# Design review: an antibody Fv against an MmcQ/YjbR family DNA-binding protein

The Fv covered a largely helical face of its target, an MmcQ/YjbR family DNA-binding protein, along with the adjoining loops. Exposed nonpolar side chains lay among acidic and basic ones across this surface.

Target sequence: MADDVDAIFQRLKRLTAEAGLPDVEESTSYGNPALKVGGKSFVAVKNAETIVISISLDDKEHLLEMAPDVYFQTDHYVGWPHLPVRAAVIGDEELRLRLIGAWLFRAPKKLAAGFKDQARS

Starting design: VH: QVQLVQSGAEVKKPGSSVKVSCKASGGSPKFVSYHWVRQAPGQGLEWMGGILAVYGMADYNQRFKGRVTITADESTSTAYMELSSLRSEDTAVYYCARTYNLGNDSRGLDYWGQGTLVTVSS VL: DIVMTQTPLSLSVTPGQPASISCRSSQSLVDSAGVTLLHWYLQKPGQSPQLLIYFVSNRASGVPDRFSGSGSGTDFTLKISRVEAEDVGVYYCMQPGSNSITFGQGTKLEIK

Computed backbone of the complex, before any changes:
Amino acid sequence: MADDVDAIFQRLKRLTAEAGLPDVEESTSYGNPALKVGGKSFVAVKNAETIVISISLDDKEHLLEMAPDVYFQTDHYVGWPHLPVRAAVIGDEELRLRLIGAWLFRAPKKLAAGFKDQARS
Amino acid sequence: QVQLVQSGAEVKKPGSSVKVSCKASGGSPKFVSYHWVRQAPGQGLEWMGGILAVYGMADYNQRFKGRVTITADESTSTAYMELSSLRSEDTAVYYCARTYNLGNDSRGLDYWGQGTLVTVSS
Amino acid sequence: DIVMTQTPLSLSVTPGQPASISCRSSQSLVDSAGVTLLHWYLQKPGQSPQLLIYFVSNRASGVPDRFSGSGSGTDFTLKISRVEAEDVGVYYCMQPGSNSITFGQGTKLEIK
């Protein structure tokens, strides 16, 4: 079954809600559905096959090396803290964890610290 | 290959605390979670909580909320579980377990430590 | 919490005969991507638990092909086609859910 952009975006919204991520806003980024925290996009749906997450360059390198069936890179993203993800391949549990990481990467430091303290308790 | 080595057995008095360590060797330290599972004598397995090591974020079984603290030190590949306000019913073997949270390699708790017996008696 | 219920809780089997263990969850274990999140563990006498089957039916490394898993939704089965002496121990089903991991009560397998 081919995924469409709206179905992928509903999946992202559901998983961010299940992860309890505060202050998530729906938006667009260059015409693509996106989720933002603190005015910054942390995830977007690029097309019917591809999710793009925000991520540190170090973590991006590890994911590309360890799970190339799930994560990939095009020339457009080389050197940027953005990582393409194969929407049809990534499972919900892994995607939820990547959304938490992406949100932490972009969230204001005080908000991120508060969320991490709440999850620990 | 991944190996998990836990700290040694402990005898504790009611009302005290215990901290059990779990040192991992082998495999990548990235994108792993550590979990603590206990087993009282003659009983089944009970999940206590886990930690996403890369983010430092822990989740807990609500039955232990307020008494359990789970932490990890990425520099030493070591996870810790501290249980406070010990009772005799906390006498159990405490296991640590580790899994990768990547792609199709997220296969549940696939690496286990040897277990740490904690005995709580007056 | 998702409750995992195993039957039987104890099973005594003649060597070479089949064994079957059932696990039922209180709610569906299928995620939105269609993956069913159900694993099986074996704890041999005096040992730590070990992963036996993951995602319902995939055998972990080193697990003999006489072990098989099946099921869907809320009902799952672990089968051993021919029980051998090294199969003794306690079998647990487990769901790895995002908020809480839960195990079944365990099924003790013995040789009679």
């Amino acid at each position: 079954m081919a995924d469409d952009v709206d179905a992928i975006f509903q999946r992202l919204k559901r998983l961010t809600a299940e992860a309890g991520l505060p202050d998530v806003e729906e938006s667009t980024s260059y015409g693509n559905p996106a989720l933002k925290v603190g005015g910054k996009s942390f995830v977007a749906v690029k097309n019917a096959e591809t999710i793009v997450i925000s991520i540190s360059l170090d973590d991006k390198e590890h994911l590309l090396e360890m799970a190339p069936d799930v994560y990939f890179q095009t020339d457009h993203y080389v050197g940027w803290p953005h990582l393409p993800v194969r929407a049809a391949v990534i499972g919900d549990e892994e995607l939820r964890l990547r959304l938490i990481g992406a949100w932490l990467f972009r969230a204001p430091k005080k908000l991120a610290a508060g969320f991490k303290d709440q999850a620990r308790s | 290959q991944v190996q998990l080595v836990q700290s040694g057995a402990e005898v504790k008095k009611p009302g005290s605390s215990v901290k059990v360590s779990c040192k991992a060797s082998g495999g990548s330290p990235k994108f792993v979670s550590y979990h603590w599972v206990r087993q009282a004598p003659g009983q089944g397995l009970e999940w206590m909580g886990g930690i996403l090591a890369v983010y430092g974020m822990a989740d807990y079984n609500q039955r232990f909320k307020g008494r359990v603290t789970i932490t990890a030190d990425e520099s030493t590949s070591t996870a810790y579980m501290e249980l406070s306000s010990l009772r005799s019913e906390d006498t159990a073997v405490y296991y640590c377990a580790r899994t990768y949270n990547l792609g199709n390699d997220s296969r549940g708790l696939d690496y286990w430590g040897q277990g740490t017996l904690v005995t709580v008696s007056s | 919490d998702i409750v995992m219920t195993q039957t039987p809780l104890s099973l005594s089997v003649t060597p070479g005969q089949p064994a079957s263990i059932s696990c039922r969850s209180s709610q569906s274990l299928v995620d939105s991507a269609g993956v069913t999140l159900l694993h099986w563990y074996l704890q041999k006498p005096g040992q730590s638990p070990q992963l036996l089957i993951y995602f319902v039916s995939n055998r972990a490394s080193g697990v003999p092909d006489r072990f098989s898993g099946s099921g869907s939704g809320t009902d799952f089965t672990l089968k051993i086609s021919r029980v051998e002496a090294e199969d003794v121990g306690v079998y647990y089903c487990m769901q790895p859910g995002s908020n809480s991991i839960t195990f079944g009560q365990g099924t003790k397998l013995e040789i009679k």

All structures and outcomes here were computed predictions of the interface, and none was measured at the bench. Numbering is sequential along each chain and follows no antibody scheme. Binder residues are marked VH or VL, and all others belong to the target. Each mutant was made from the incumbent, the best design up to that point, and compared with it.

## 1. VH Y55Q

The predicted effect of Y55Q, in CDR-H2, was strongly negative. VH Tyr55 had rested against target Ile100, Gly101 and Leu104, whereas the glutamine mutant could not be placed reliably. A glycine leaves room on a helix surface for a flat ring, and a flexible, polar amide probably covered that spot poorly.

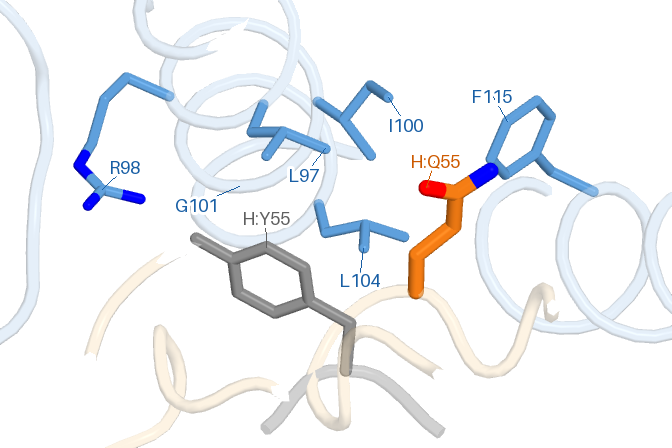
VH Y55Q is shown with the old side chain in gray, the new one in orange and target residues, including Ile100, Gly101 and Leu104, in blue. Only one of the repeated predictions is pictured each time, with dashes for its possible hydrogen bonds; the description keeps to bonds found in a majority of the models.

## 2. VH F31M

F31M, in CDR-H1, was disfavored by the calculation. VH Phe31 had nestled among target Asp59, His62, Leu63 and Arg98. The mutant gave no dependable binding geometry. Since methionine is also hydrophobic, the result suggested that the shape and rigidity of the ring mattered.

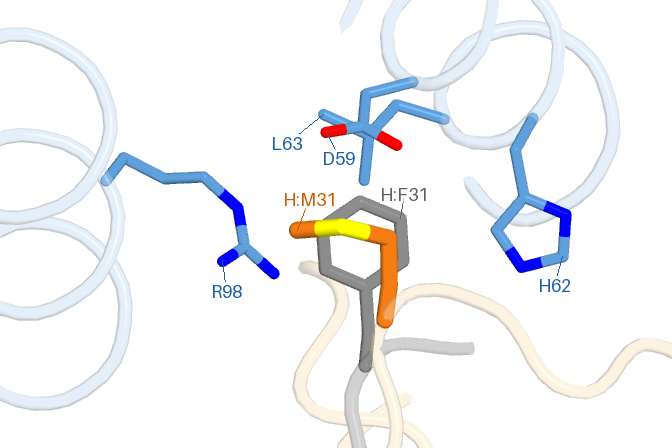
VH F31M is shown with target Asp59, His62, Leu63 and Arg98.

## 3. VH L102R

Predicted affinity fell with L102R in CDR-H3. VH Leu102 had made a nonpolar contact with target Met66, and with arginine the arrangement of the complex became uncertain. Although acidic residues lay nearby, a long charged side chain was probably a poor replacement for leucine against methionine.

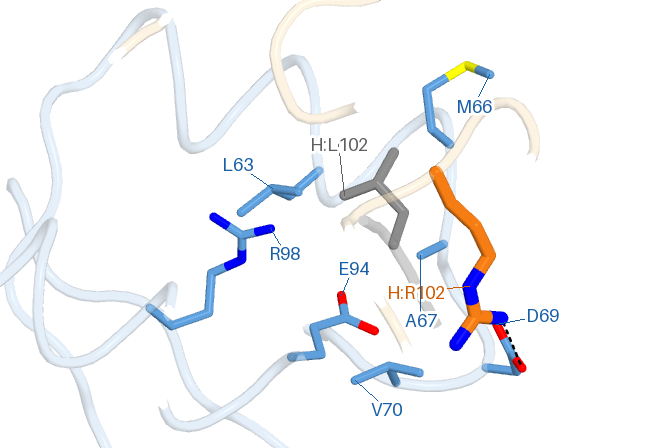
VH L102R appears near target Leu63, Met66, Ala67, Asp69 and Glu94.

## 4. VL S32I

S32I, in CDR-L1, was predicted to be highly deleterious. VL Ser32 had formed hydrogen bonds with target Arg14 and Asp92, and its backbone also bonded to Asp92. No trustworthy pose emerged for the mutant. Isoleucine has no hydroxyl to sustain the side-chain bonds, and its branched bulk may have crowded this polar site.

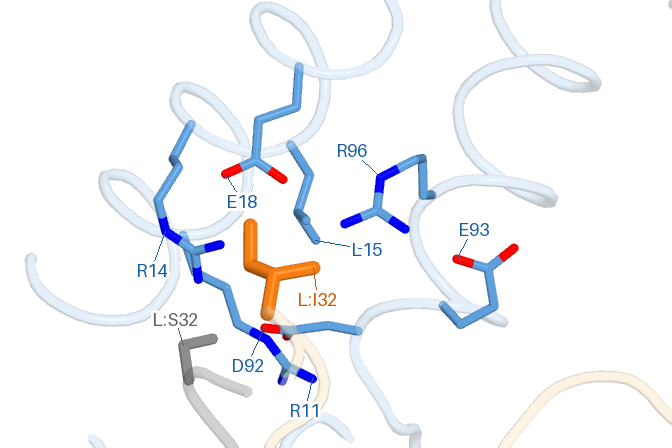
VL S32I is laid onto the earlier design's pose beside target Arg11, Arg14 and Asp92.

## 5. VH F31Y

The CDR-H1 substitution F31Y was predicted to be harmful. The fit of VH Phe31 against target Asp59, His62, Leu63 and Arg98 gave way to a complex too uncertain to interpret. Tyrosine adds only a hydroxyl, so the site may have lacked either room for that group or a well-placed partner for it.

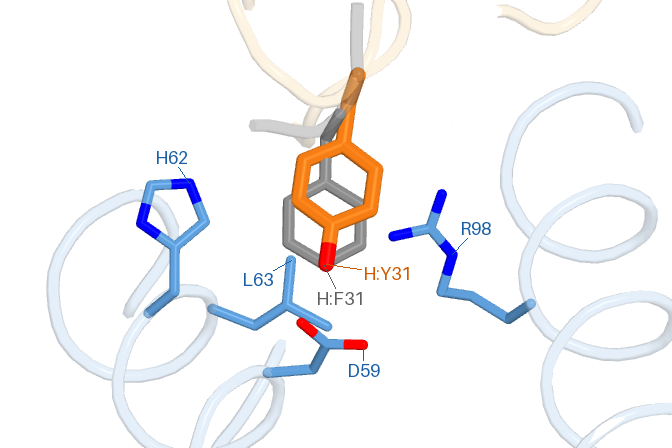
VH F31Y is drawn among target Asp59, His62, Leu63 and Arg98.

## 6. VH N101E

N101E, in CDR-H3, was predicted to be neutral and was not kept. Like the asparagine, VH Glu101 lay against target Leu97 and made a backbone hydrogen bond to Arg98. Elsewhere, the backbone of VL Ser98 gained a bond to target Glu93. The contacts at VH position 101 apparently did not depend on the side-chain amide.

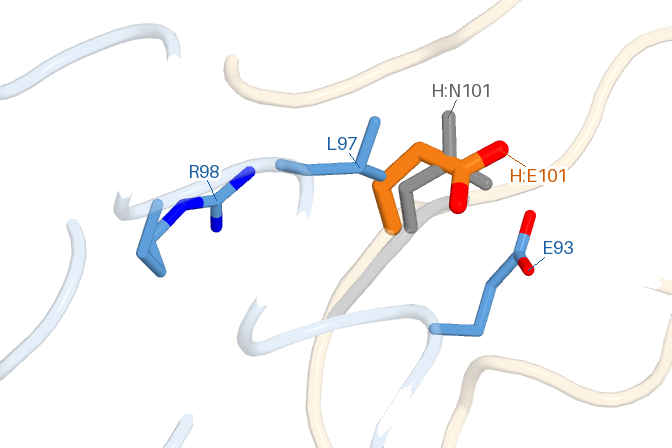
VH N101E is shown beside target Glu93, Leu97 and Arg98.

## 7. VL S98E

The calculation disfavored S98E in CDR-L3. VL Ser98 had only grazed target Glu93 and Arg96, and the mutant had no reliable placement. Glutamate might have paired with the arginine, but its extra length and repulsion from target Glu93 or nearby Glu18 plausibly counted for more.

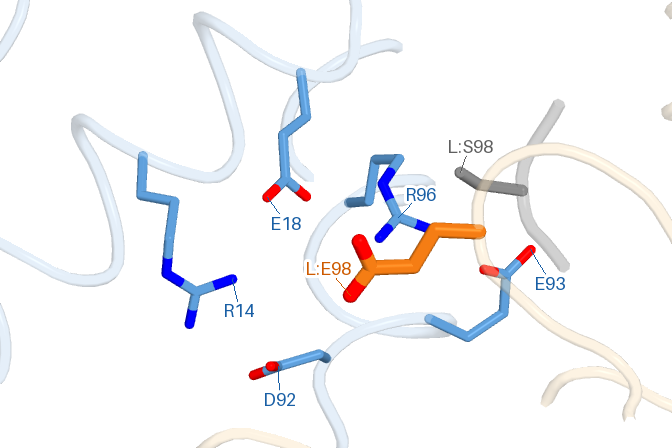
VL S98E appears with target Glu18, Glu93 and Arg96.

## 8. VH M57V

Predicted affinity rose sharply with M57V in CDR-H2, and this mutant replaced the starting design as the incumbent. VH Met57 had touched target Ile100 and Phe115, while valine retained only Phe115. VH Ser28 and VH Tyr100 also lost contact with target Met66. These losses did not explain the gain, though a compact side chain with little flexibility to give up may have cost less to hold in place.

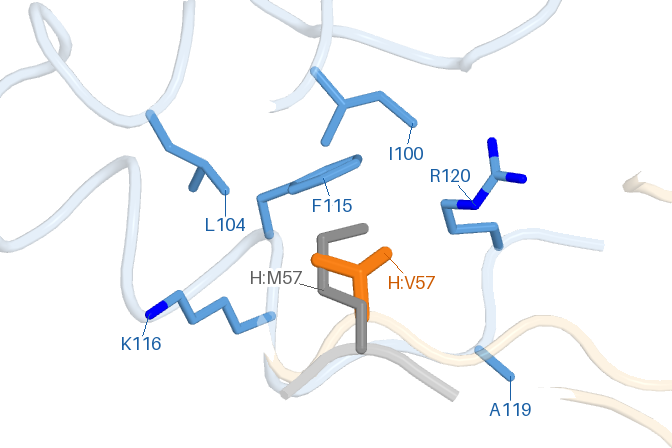
VH M57V is shown near target Ile100, Leu104 and Phe115.

## 9. VH Y55F

Y55F, in CDR-H2, was strongly disfavored by the calculation. In the incumbent, VH Tyr55 lay over target Gly101 and Leu104, but phenylalanine left the binding mode unresolved. Together with the glutamine mutant, this suggested that both ring and hydroxyl mattered. The incumbent's contacts showed no hydrogen bond to account for the hydroxyl's role.

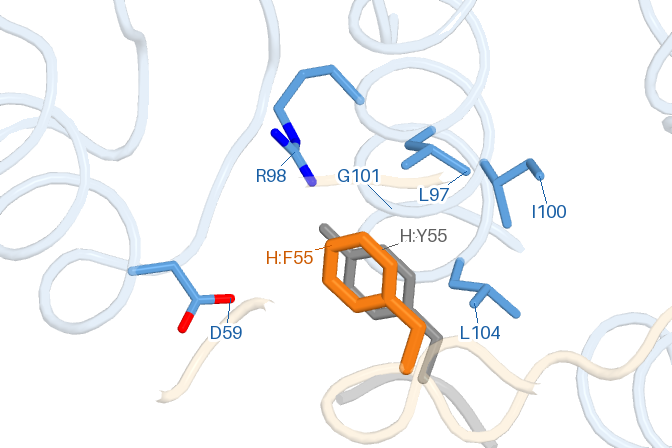
VH Y55F is overlaid on the earlier design's pose with target Asp59, Gly101 and Leu104.

## 10. VL V35K

V35K, in CDR-L1, was predicted to be beneficial and was carried forward. VL Val35 had made no consistent contact with the target, whereas lysine reached target Gly91 in a loop. The added reach probably helped. A positive charge may also have suited the acidic stretch from target Asp92 to Glu94, although no salt bridge appeared.

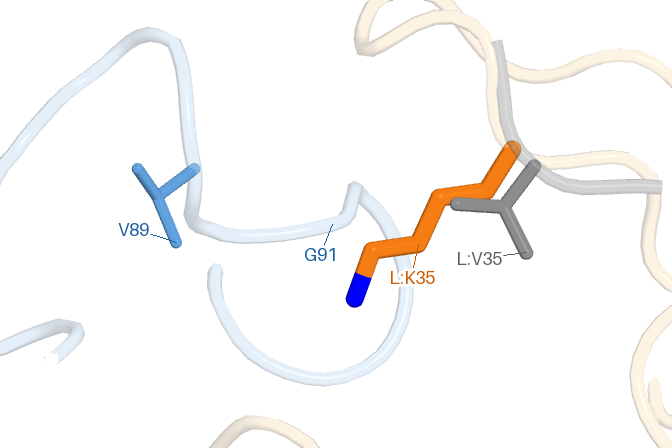
VL V35K is drawn beside target Val89 and Gly91.

## 11. VH L52E

The predicted effect of L52E, in CDR-H2, was negative. Both side chains leaned on target Leu97. The backbone of VH Asn101 gained a hydrogen bond to target Arg98, but VH Leu102 parted from target Leu63 and VL Lys35 from target Gly91. Pressing a carboxylate against leucine likely stripped water from the charge without supplying a partner.

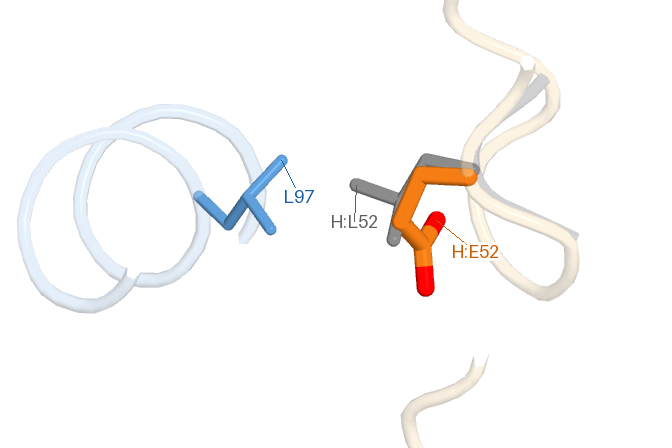
VH L52E is shown with target Leu97.

## 12. VH A58G

A58G, in CDR-H2, was predicted to be harmless but offered no advantage, so the incumbent stood. VH Ala58 had just brushed target Arg120, and glycine made no lasting contact. Hydrogen bonds appeared from VH Tyr55 to target Asp59 and from the VH Asn101 backbone to target Arg98, and VH Val57 met target Ile100. Meanwhile, VL Ser32 lost a bond to target Arg11 and VL Lys35 left target Gly91. These shifts may have cancelled out.

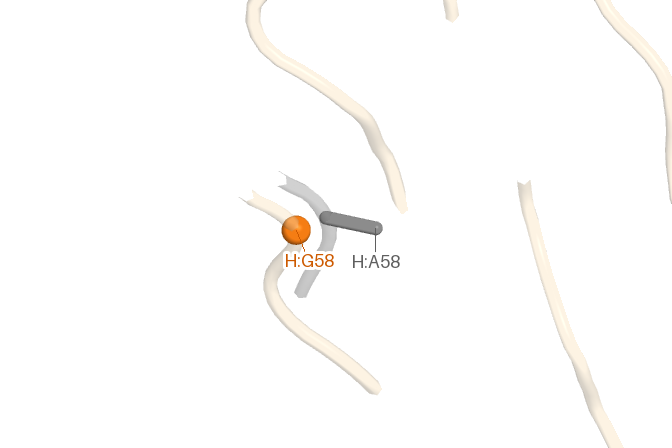
VH A58G is shown with no target residue close enough to draw.

## 13. VH D59R

Predicted affinity was essentially unchanged by D59R in CDR-H2, and the substitution was not adopted. VH Asp59 had formed a salt bridge with target Arg96, and arginine put a like charge there instead. VH Leu102 gained contact with target Ala67 and VL Ser98 bonded to target Glu18, while VL Lys35 lost target Gly91. Either the new contacts compensated or the salt bridge had contributed little.

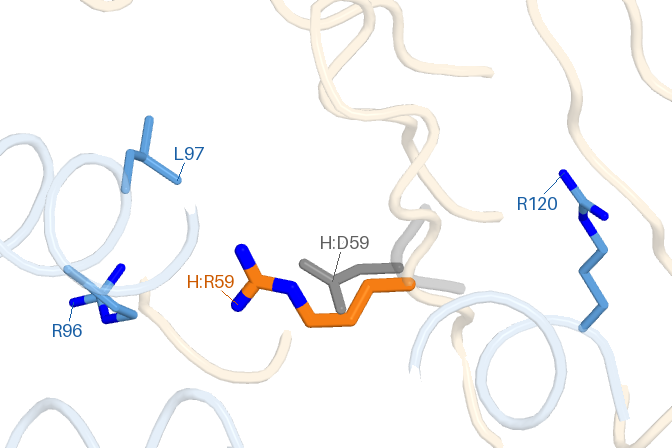
VH D59R appears near target Arg96, Leu97 and Arg120.

## 14. VH N101I

N101I, in CDR-H3, was favored by the calculation, and the mutant became the incumbent. VH Asn101 had rested on target Leu97, and isoleucine extended that contact to Glu93 and Glu94. Elsewhere, VH Leu102 reached target Ala67, VL Ser98 bonded to target Glu18, and VL Ser32 traded its hydrogen bond with target Arg11 for simple packing. Because glutamate had been neutral here, the benefit plausibly came from nonpolar bulk against the carbon portions of the target's side chains.

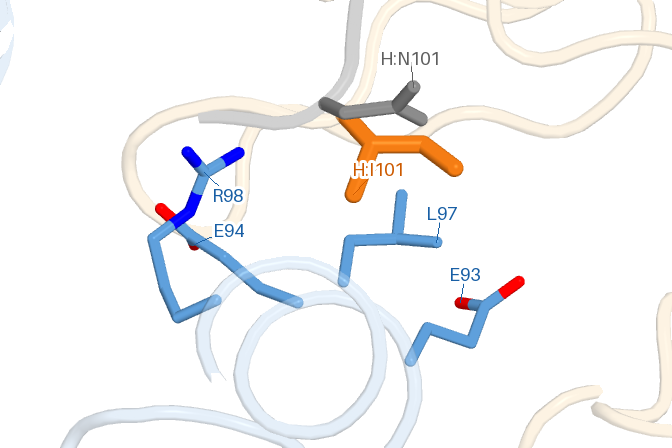
VH N101I is drawn with target Glu93, Glu94, Leu97 and Arg98.

## 15. VH A58I

The CDR-H2 substitution A58I was predicted to be deleterious. Where VH Ala58 had made only glancing contact with target Arg120, the mutant formed a hydrogen bond between the two backbones. That bond did not explain the decline. As glycine had been tolerated, the loop may have preferred a small residue here.

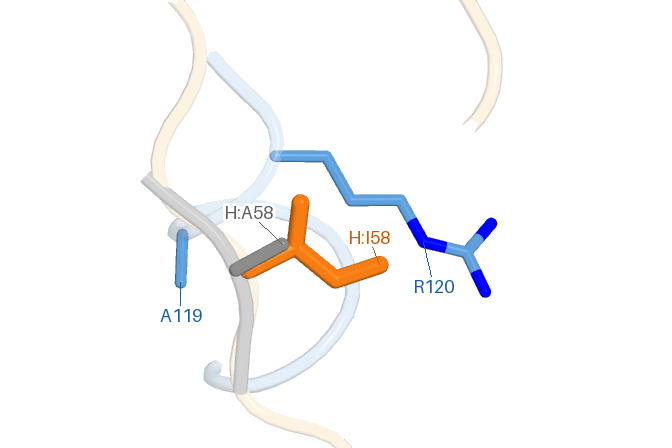
VH A58I is shown beside target Ala119 and Arg120.

## 16. VH T99K

T99K, in CDR-H3, had a positive predicted effect and was retained in the incumbent. VH Thr99 had no persistent partner on the target, while lysine formed a salt bridge with target Glu93. No other contacts changed, so the long side chain reaching a complementary charge was the likeliest explanation.

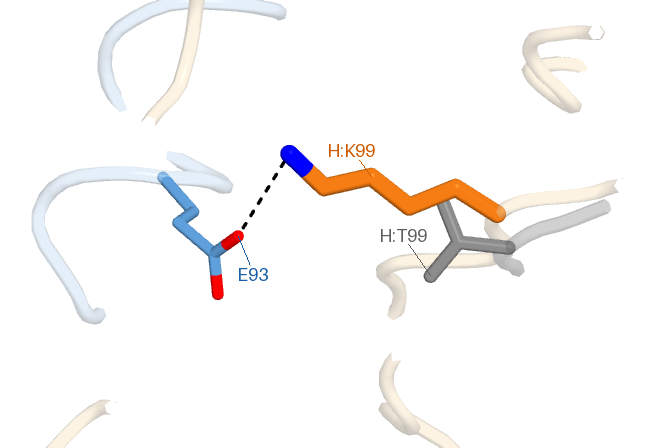
VH T99K appears with target Glu93.

## 17. VH F31K

Predicted affinity fell steeply with F31K in CDR-H1. VH Lys31 formed a salt bridge with target Asp59 but gave up the ring's packing against Asp59, His62, Leu63 and Arg98. The neighboring VH Lys30 also lost its own bridge to target Asp59. The mutant thus seemed to sacrifice a well-filled site merely to move an existing charge pair.

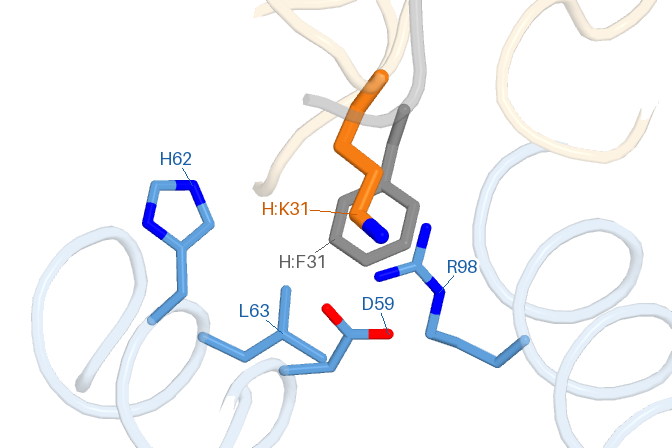
VH F31K is shown among target Asp59, His62, Leu63 and Arg98.

## The best design

The best design combined VH M57V, VH T99K, VH N101I and VL V35K. The calculation strongly favored it over the starting design, and its interface was predicted with confidence.

Final sequences: VH: QVQLVQSGAEVKKPGSSVKVSCKASGGSPKFVSYHWVRQAPGQGLEWMGGILAVYGVADYNQRFKGRVTITADESTSTAYMELSSLRSEDTAVYYCARKYILGNDSRGLDYWGQGTLVTVSS VL: DIVMTQTPLSLSVTPGQPASISCRSSQSLVDSAGKTLLHWYLQKPGQSPQLLIYFVSNRASGVPDRFSGSGSGTDFTLKISRVEAEDVGVYYCMQPGSNSITFGQGTKLEIK

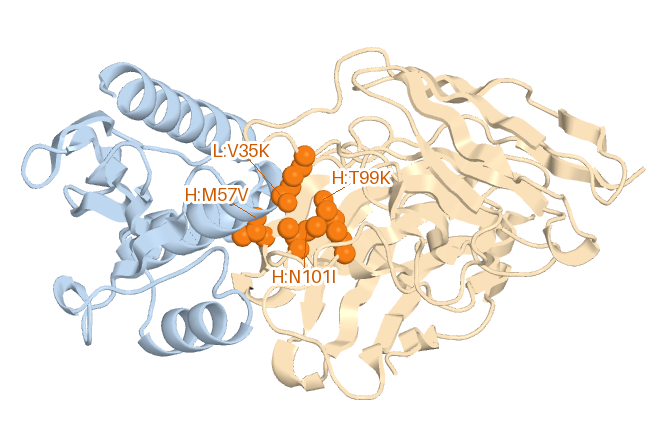
The whole final complex is shown with the target in pale blue, the binder in pale orange and the side chains that differ from the start as orange spheres.

## What this target wanted from a binder

The predictions favored keeping phenylalanine at VH 31, against target His62, Leu63 and Arg98, and tyrosine at VH 55, over target Gly101 and Leu104. They also favored a small hydrogen-bonding serine at VL 32, beside target Arg14 and Asp92. These positions appeared to carry the interface, since every replacement tried was disfavored.

Around them, the calculation preferred aliphatic side chains: VH Leu52 on target Leu97, VH Val57 on target Phe115, VH Ile101 along target Glu93 and Glu94, and VH Leu102 on target Met66. Lysine was predicted to be helpful where it replaced a residue with no steady contact, reaching target Glu93 from VH 99 and target Gly91 from VL 35.

The predictions argued against charge at the packing positions VH 31, VH 52 and VH 102, branched bulk at VL 32 and VH 58, and glutamate at VL 98. Even exchanging phenylalanine and tyrosine was disfavored at both VH 31 and VH 55. A new salt bridge or hydrogen bond did not by itself ensure higher predicted affinity, especially when existing packing was given up to make it.